# Design review: a minibinder for a Pleomorphomonadaceae L,D-TPase domain

The binder covers a patch of strands, loops and helical segments on an L,D-TPase catalytic domain-containing protein from Pleomorphomonadaceae. Prolines and other nonpolar residues share this surface with histidines and charged side chains.

Target sequence: MYRAFALLGLSLCLTIAAPARAATDDTPSLGDISMRPSLSPDRASELAMTLPPAADIAEALGAGPASRQALGPKVMVRVDISSQTMTVLVHGKVVHEWKVSTAGRGYITPTGFWTPYRMHVMWRSRKYDNAPMPHSIFFHEGYAIHATPHIKRLGKPASHGCVRLHPDNAKILFALVRQYGPSVVRVSVEP

Starting binder, 87 residues: EELTPEDKAELAKKDRKMLRKLAKKVKKEYSGEVQEKLLEALKGVKDDSTEDELQEIIDQIIEILSNRAGTKGYVMWMEFMEKEAKQ

Co-folded model of the target and the binder:
């Protein structure tokens, strides 16, 4: 039930813990050349910059914007920290635009791209005195999108790092992610 | 991360207490179909309920409130839970 649903959404890669590596010093040193014995760094960078991205090649072959949307995630959840806004796209089309609250002063909401890995109708944060986090969608290292009762603070940074939503909007997003499956959802958090 | 069995037992004790307080609040502050559905879910709270069973009841309560009692009911439940978590 509750835990079974979360497990189905788990991006399970965990542990491909490679076998414990010997306690060699992995810290890069001045002579650390792991994968390019014959190329200078400058030459490799120039070659990489001259190759067209796969998306440009698809465009040239007649795979226009619609085809690119079909190849991307079915649901994109974009959080813009600067504007305190979430934009939800389904098949590349904006379907929701909502105020959020991200981390307040002294805290950080991480930036990056992730796939949701765990969902709970009600999660309680052990770190913050079992505070309720209803309709939680976890995307990175214990950070989640979830409902907040503090609706008047939405649009301003106010959390300890999670992305807070109006309760009605959190319910909508949770249902959407469950409907499509978390594996085809991407969460993007941008400065 | 999974809770240890000891952590689950401790949380279950707190959750049973919280849910019994909620049952009294529901009898006093709700009426009609919403009250009936909430009290029916809360009947599942027993002295030997595990945390997993209690979590299922908590999930039912949120679903009832978010679907049938509007934003106000959802927010009141969240605020109730925040207060109980601090005790």
């Amino acid at each position: 039930m509750y835990r079974a649903f979360a497990l189905l959404g788990l991006s399970l890669c965990l542990t491909i813990a490679a076998p414990a590596r010997a306690a060699t010093d992995d810290t890069p040193s001045l002579g650390d050349i792991s994968m390019r014995p014959s190329l200078s760094p400058d030459r490799a960078s120039e070659l990489a910059m001259t190759l067209p991205p796969a998306a440009d090649i698809a465009e040239a072959l007649g795979a226009g914007p619609a085809s690119r949307q079909a190849l991307g995630p079915k649901v994109m959840v974009r959080v813009d920290i600067s504007s305190q806004t979430m934009t939800v796209l389904v098949h590349g089309k904006v379907v929701h635009e909502w105020k959020v609250s991200t981390a307040g002063r002294g805290y950080i909401t991480p930036t990056g791209f992730w796939t949701p890995y765990r969902m709970h109708v009600m999660w309680r944060s052990r770190k913050y005195d079992n505070a309720p986090m209803p309709h939680s969608i976890f995307f990175h290292e214990g950070y989640a999108i979830h409902a907040t009762p503090h609706i008047k603070r939405l649009g301003k940074p106010a959390s300890h790092g999670c992305v807070r939503l109006h309760p009605d909007n959190a319910k909508i997003l949770f249902a959407l992610v469950r409907q499509y499956g978390p594996s085809v959802v991407r969460v993007s958090v941008e400065p | 991360e999974e809770l240890t069995p000891e952590d689950k037992a401790e949380l279950a004790k707190k959750d049973r207490k919280m849910l019994r307080k909620l049952a009294k609040k529901v009898k006093k502050e709700y009426s009609g179909e919403v009250q009936e559905k909430l009290l029916e879910a809360l009947k599942g709270v027993k002295d030997d309920s595990t945390e997993d069973e209690l979590q299922e009841i908590i999930d039912q309560i949120i679903e009832i409130l978010s679907n049938r009692a509007g934003t106000k009911g959802y927010v009141m439940w969240m605020e109730f839970m925040e207060k109980e978590a601090k005790q």

The binder's helix 4 lies across target Pro132, Pro134, Pro149 and Pro167, while helix 3 meets target Val121, Met122 and Lys171. Binder Asp15 and Glu51 form salt bridges with target Arg124.

All structures and binding effects here are computed predictions, not laboratory measurements. Each trial makes substitutions in the template, the best binder so far, and is compared with it.

## Trial 1: glutamine in place of Glu1, serine in place of Lys14

Carrying Gln1 and Ser14, the binder is predicted to bind worse than the template. Glu1 only grazes target Arg126, and Lys14 in helix 1 has no steady target partner. The variant cannot be placed reliably, and the contacts leave the loss unexplained.

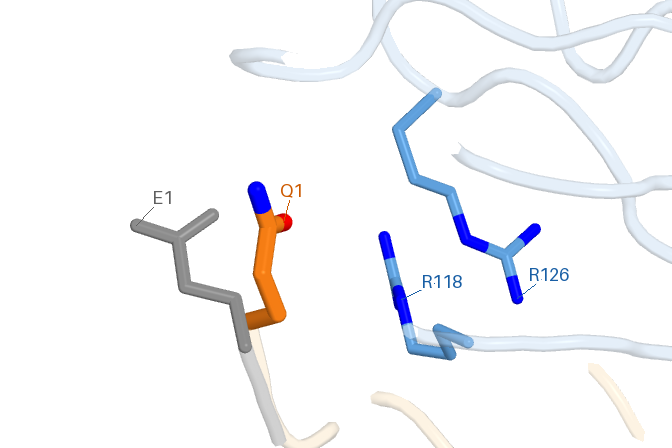
Glutamine (orange) in place of Glu1 (gray), with target Arg118 and Arg126 (blue). Only one of the repeated predictions is pictured each time, with dashes for its possible hydrogen bonds; the text goes by what most predictions agree on, which may be fewer bonds.

## Trial 2: methionine in place of Tyr74

Predicted binding after this substitution: greatly improved. In helix 4, Tyr74 lies against target Pro134, His135, Ala147 and Pro167, hydrogen bonding to the histidine. Met74 keeps only the Pro134 contact, so a slimmer, flexible side chain may simply fit this nonpolar spot better than a rigid ring. Met74 enters the template.

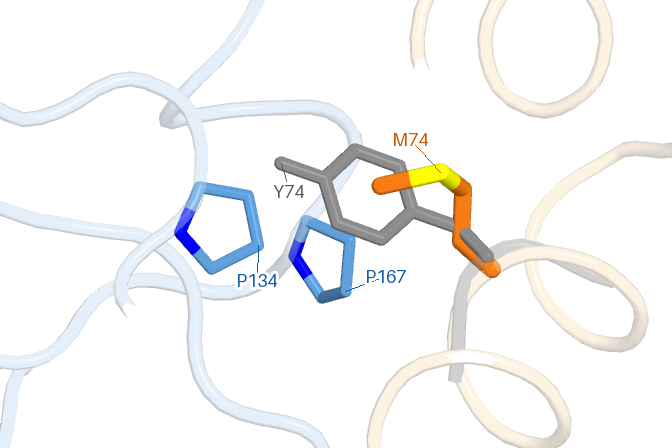
Methionine in place of Tyr74, with target Pro134 and Pro167, the old binder overlaid on the new pose.

## Trial 3: aspartate in place of Glu63, isoleucine in place of Thr71

This pair sharply lowers predicted affinity. Glu63 in helix 3 has no lasting target contact, whereas Thr71 in helix 4 touches target His166 and hydrogen bonds to target Asp168. No dependable complex emerges. Losing the threonine hydroxyl is a plausible cause, though neither substitution is tested alone.

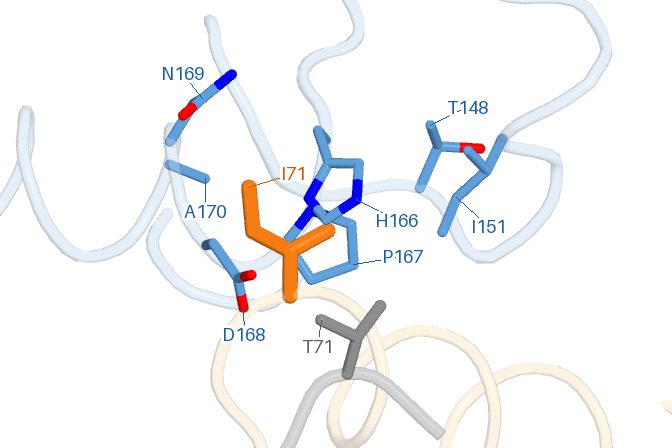
Isoleucine in place of Thr71, overlaid on the earlier pose, with target His166, Pro167 and Asp168.

## Trial 4: methionine in place of Trp77

The computed binding outlook for Met77 is strongly negative. Trp77 in helix 4 only brushes target Met122, and the variant's placement is uncertain. So light a contact hardly explains the loss; the large ring may also support the binder's own helix packing.

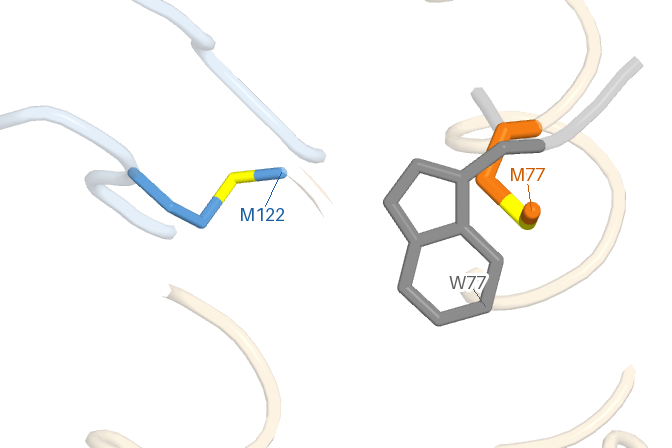
Methionine in place of Trp77, overlaid on the earlier pose, with target Met122.

## Trial 5: tyrosine in place of Glu79

For predicted binding, Tyr79 is highly detrimental. Glu79 in helix 4 rests against target Pro149, and the variant has no reliable binding position. Aromatic rings often stack well on proline, but this site may need glutamate's charge or flexibility.

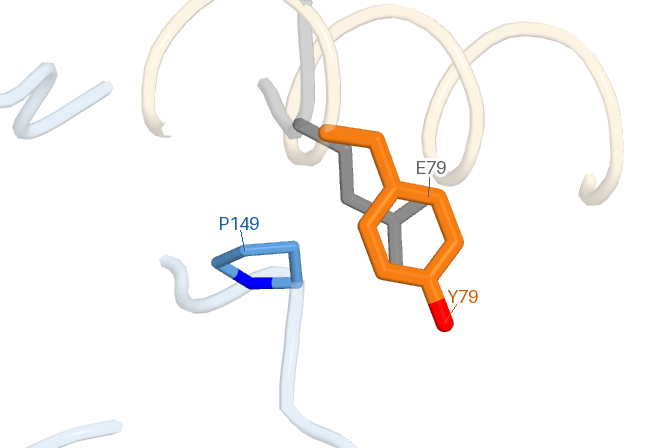
Tyrosine in place of Glu79, overlaid on the earlier pose, with target Pro149.

## Trial 6: leucine in place of Asp59

The Leu59 variant is expected to be far less able to bind. Asp59 in helix 3 sits against target Val121, seemingly a good neighbour for leucine, yet no trustworthy complex results. A short polar side chain may better suit the nearby target backbone.

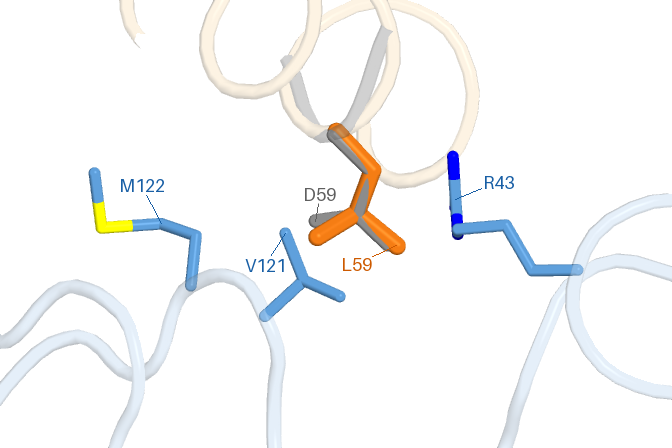
Leucine in place of Asp59, overlaid on the earlier pose, with target Arg43, Val121 and Met122.

## Trial 7: histidine in place of Ala85

Carrying His85, the binder is modelled as binding worse than the template. Ala85, near the end of helix 4, touches target Asn130. Histidine keeps that contact, hydrogen bonds to the same residue's backbone and reaches target Asp129. These additions may not repay the cost of accommodating a larger polar group.

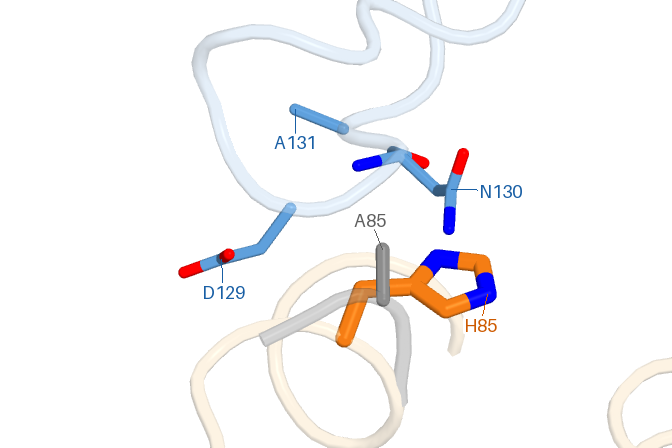
Histidine in place of Ala85, with target Asp129, Asn130 and Ala131.

## Trial 8: threonine in place of Glu82

Predicted binding with Thr82: greatly reduced. Glu82 in helix 4 lies against target Pro132 and hydrogen bonds to target His150. The variant's contacts are uncertain, but threonine is probably too short to span these partners, and its branched side chain is less suited to a helix.

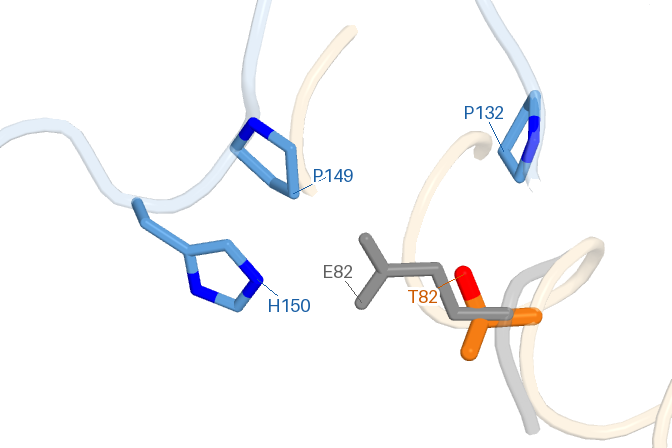
Threonine in place of Glu82, with target Pro132, Pro149 and His150.

## Trial 9: arginine in place of Ala85

Arginine here lowers computed affinity steeply. The alanine fits against target Asn130, while the Arg85 variant finds no convincing placement, despite the acidic target Asp129 nearby. Together with the histidine result, this suggests that the target loop favors a small neighbour.

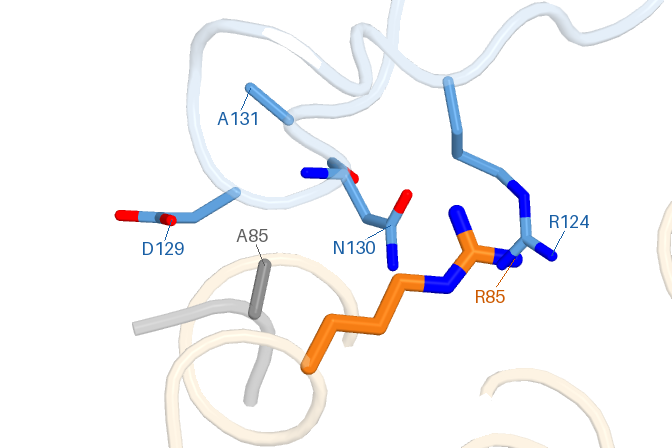
Arginine in place of Ala85, overlaid on the earlier pose, with target Arg124, Asp129 and Asn130.

## Trial 10: glutamine in place of Ile58, tryptophan in place of Asn67

The predicted binding outlook for this helix 3 pair is about neutral, and the template stays. Ile58 presses on target Met122, whereas Gln58 only skims it and target Arg124. Trp67 leans on target Lys171, replacing Asn67's hydrogen bond.

Elsewhere, binder Leu11 gains contact with target Arg126, binder Trp77 meets target Pro132, and binder Asp59 hydrogen bonds to the target's Met122 backbone. Binder Leu3, Glu51 and Met78 lose their links to target Arg126, Arg124 and Pro167, respectively. Gains and losses may roughly cancel.

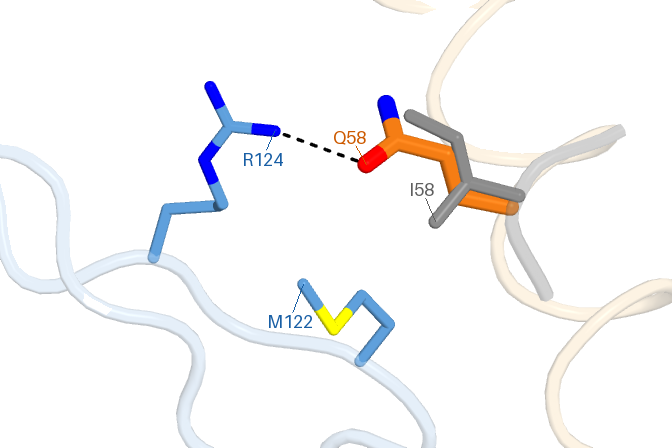
Glutamine in place of Ile58, with target Met122 and Arg124.

## Trial 11: glutamine in place of Glu1, methionine in place of Arg68

For modelled binding, this pair is beneficial, and both substitutions join the template. Gln1 gives up Glu1's faint contact with target Arg126, and position 68 in helix 3 has no steady target partner before or after. The binder shifts on the target, but direct contacts do not explain the gain, and neither substitution can take sole credit.

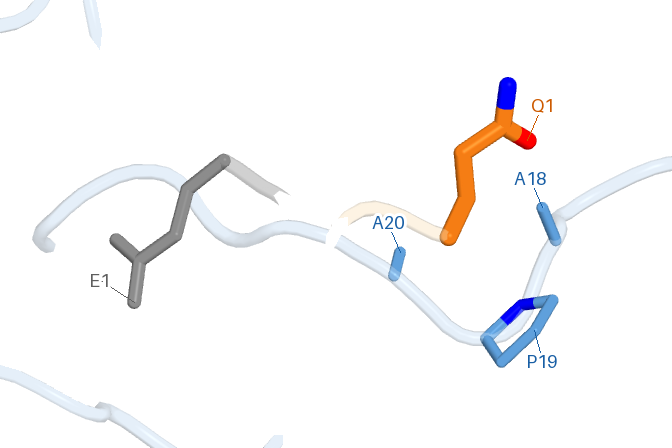
Glutamine in place of Glu1, with target Ala18, Pro19 and Ala20, the old binder overlaid on the new pose.

## Trial 12: aspartate in place of Ser66, lysine in place of Glu82

This variant is predicted to be much less able to bind. Ser66 in helix 3 touches target Lys171 and hydrogen bonds to it through the binder's backbone. Glu82 now contacts only target Pro132. With no reliable complex to inspect, either crowding at position 66 or charge reversal at 82 could be responsible.

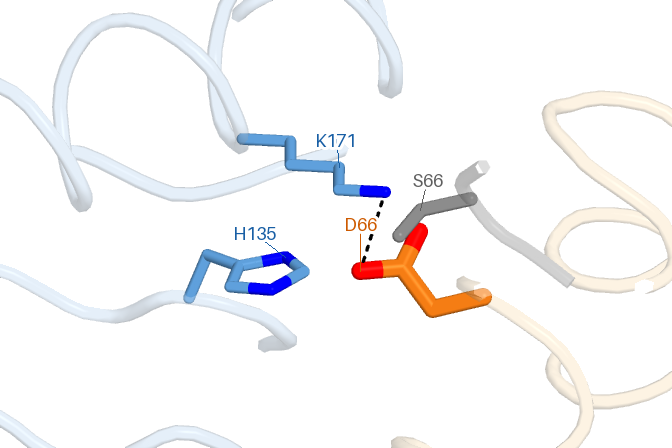
Aspartate in place of Ser66, with target His135 and Lys171.

## Trial 13: leucine in place of Glu51, phenylalanine in place of Val75

Carrying Leu51 and Phe75, the binder is expected to bind far worse. Glu51 in helix 3 forms a salt bridge with target Arg124, and Val75 in helix 4 nestles against target Pro149 and Ile151. The new arrangement is unresolved. Leucine cannot keep the bridge and phenylalanine may be too bulky, but their effects cannot be separated.

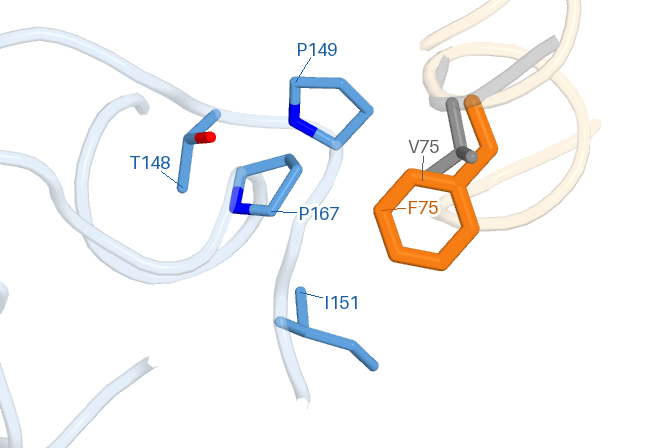
Phenylalanine in place of Val75, with target Thr148, Pro149, Ile151 and Pro167.

## Trial 14: leucine in place of Glu79

Computed binding with Leu79: much reduced. Glu79 still rests on target Pro149, while the variant has no well-defined placement. Since tyrosine also fares badly, this position seems to need glutamate's charge or polarity more than extra nonpolar surface.

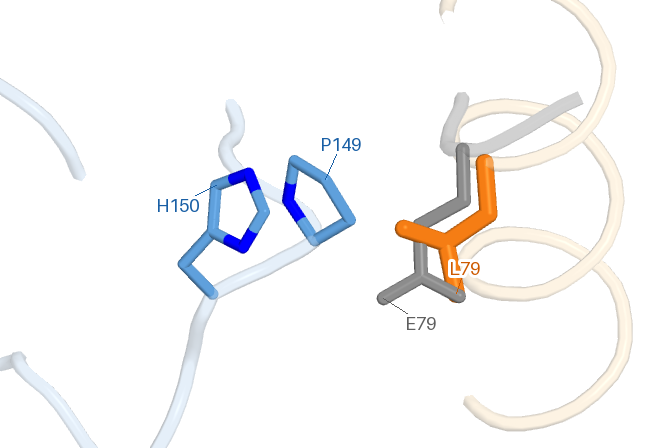
Leucine in place of Glu79, with target Pro149 and His150.

## Trial 15: alanine in place of Met68, lysine in place of Glu82

Together these substitutions cut predicted affinity heavily. Met68 has no steady target contact, Glu82 meets target Pro132, and the variant cannot be positioned with confidence. Lys82 is shared with trial 12, which casts suspicion on the charge reversal without isolating it.

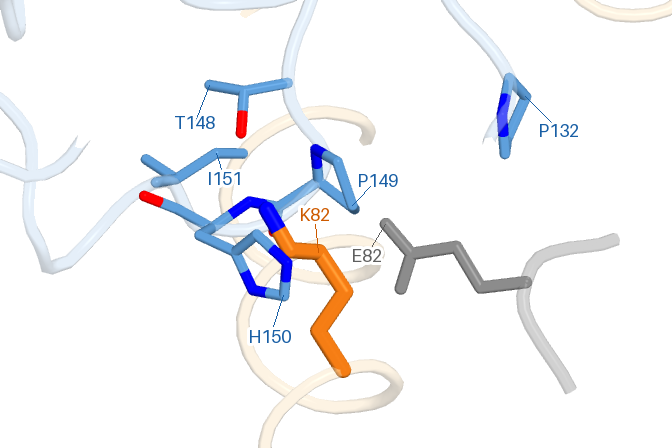
Lysine in place of Glu82, overlaid on the earlier pose, with target Pro132, Pro149 and His150.

## Trial 16: leucine in place of Asp59, arginine in place of Thr71

The modelled binding outlook for this pair is strongly negative. Asp59 contacts target Val121, and Thr71 touches target His166 while hydrogen bonding to target Asp168. Arginine could in principle pair with that aspartate, but no credible complex appears. Leu59 alone does badly in trial 6, so Arg71's share is unknown.

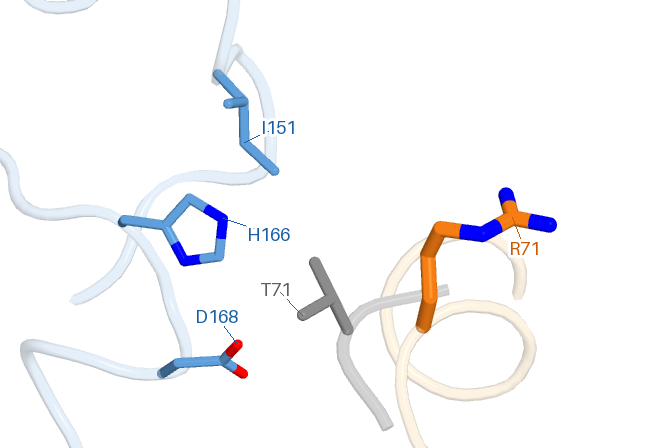
Arginine in place of Thr71, overlaid on the earlier pose, with target Ile151, His166 and Asp168.

## Trial 17: threonine in place of Ile62

For predicted binding, Thr62 is highly beneficial, and it enters the template. In helix 3, Ile62 contacts target Val121 and Met122, while threonine keeps only the valine. The binder shifts, and its Glu63 gains a hydrogen bond to target His135. Binder Ser66 and Val75 lose packing against target Lys171 and Ile151, respectively. The smaller side chain may let the helix settle more favorably.

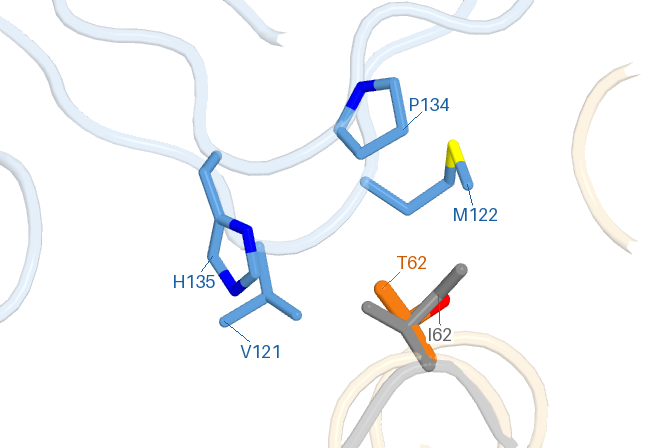
Threonine in place of Ile62, with target Val121, Met122, Pro134 and His135.

## What this target wants from a binder

The best design overall carries Gln1, Thr62, Met68 and Met74. It is predicted to bind far better than the starting binder, with a confidently modelled interface.

Final sequence: QELTPEDKAELAKKDRKMLRKLAKKVKKEYSGEVQEKLLEALKGVKDDSTEDELQEIIDQITEILSNMAGTKGMVMWMEFMEKEAKQ

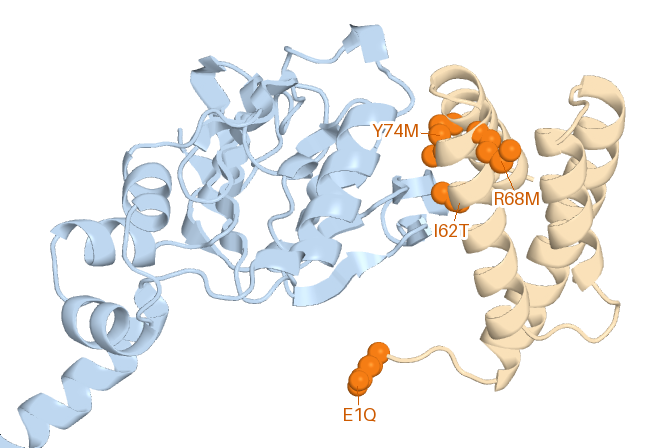
The final complex, with the target pale blue, the binder pale orange and side chains that differ from the start as orange spheres.

The predictions favor flexible nonpolar side chains on helix 4, where binder Met74, Met78 and Met81 cover the target's prolines, although the latter two are never varied. Beside them, binder Val75 meets target Pro149, and binder Trp77, favored over methionine, meets target Met122. The modelled preference is also for glutamates at binder positions 79 and 82, a small residue at 85 and threonine over isoleucine at 62.

Polar contacts surround this core. Binder Asp15, Glu51 and Gln55 engage target Arg124, and binder Gln55 and Asp59 hydrogen bond to the target's Met122 backbone. Binder Glu63 bonds to target His135, binder Thr71 to target Asp168, and the binder's Asn67 and Ser66 backbone to target Lys171.

The predictions disfavor hydrophobic replacements at binder positions 59 and 79, bulk at 85 and threonine at 82. Paired trials also suggest avoiding lysine at 82 and keeping the hydroxyl at 71. Fit appears to matter more than added contacts, since both large predicted gains come from smaller side chains that touch less of the target.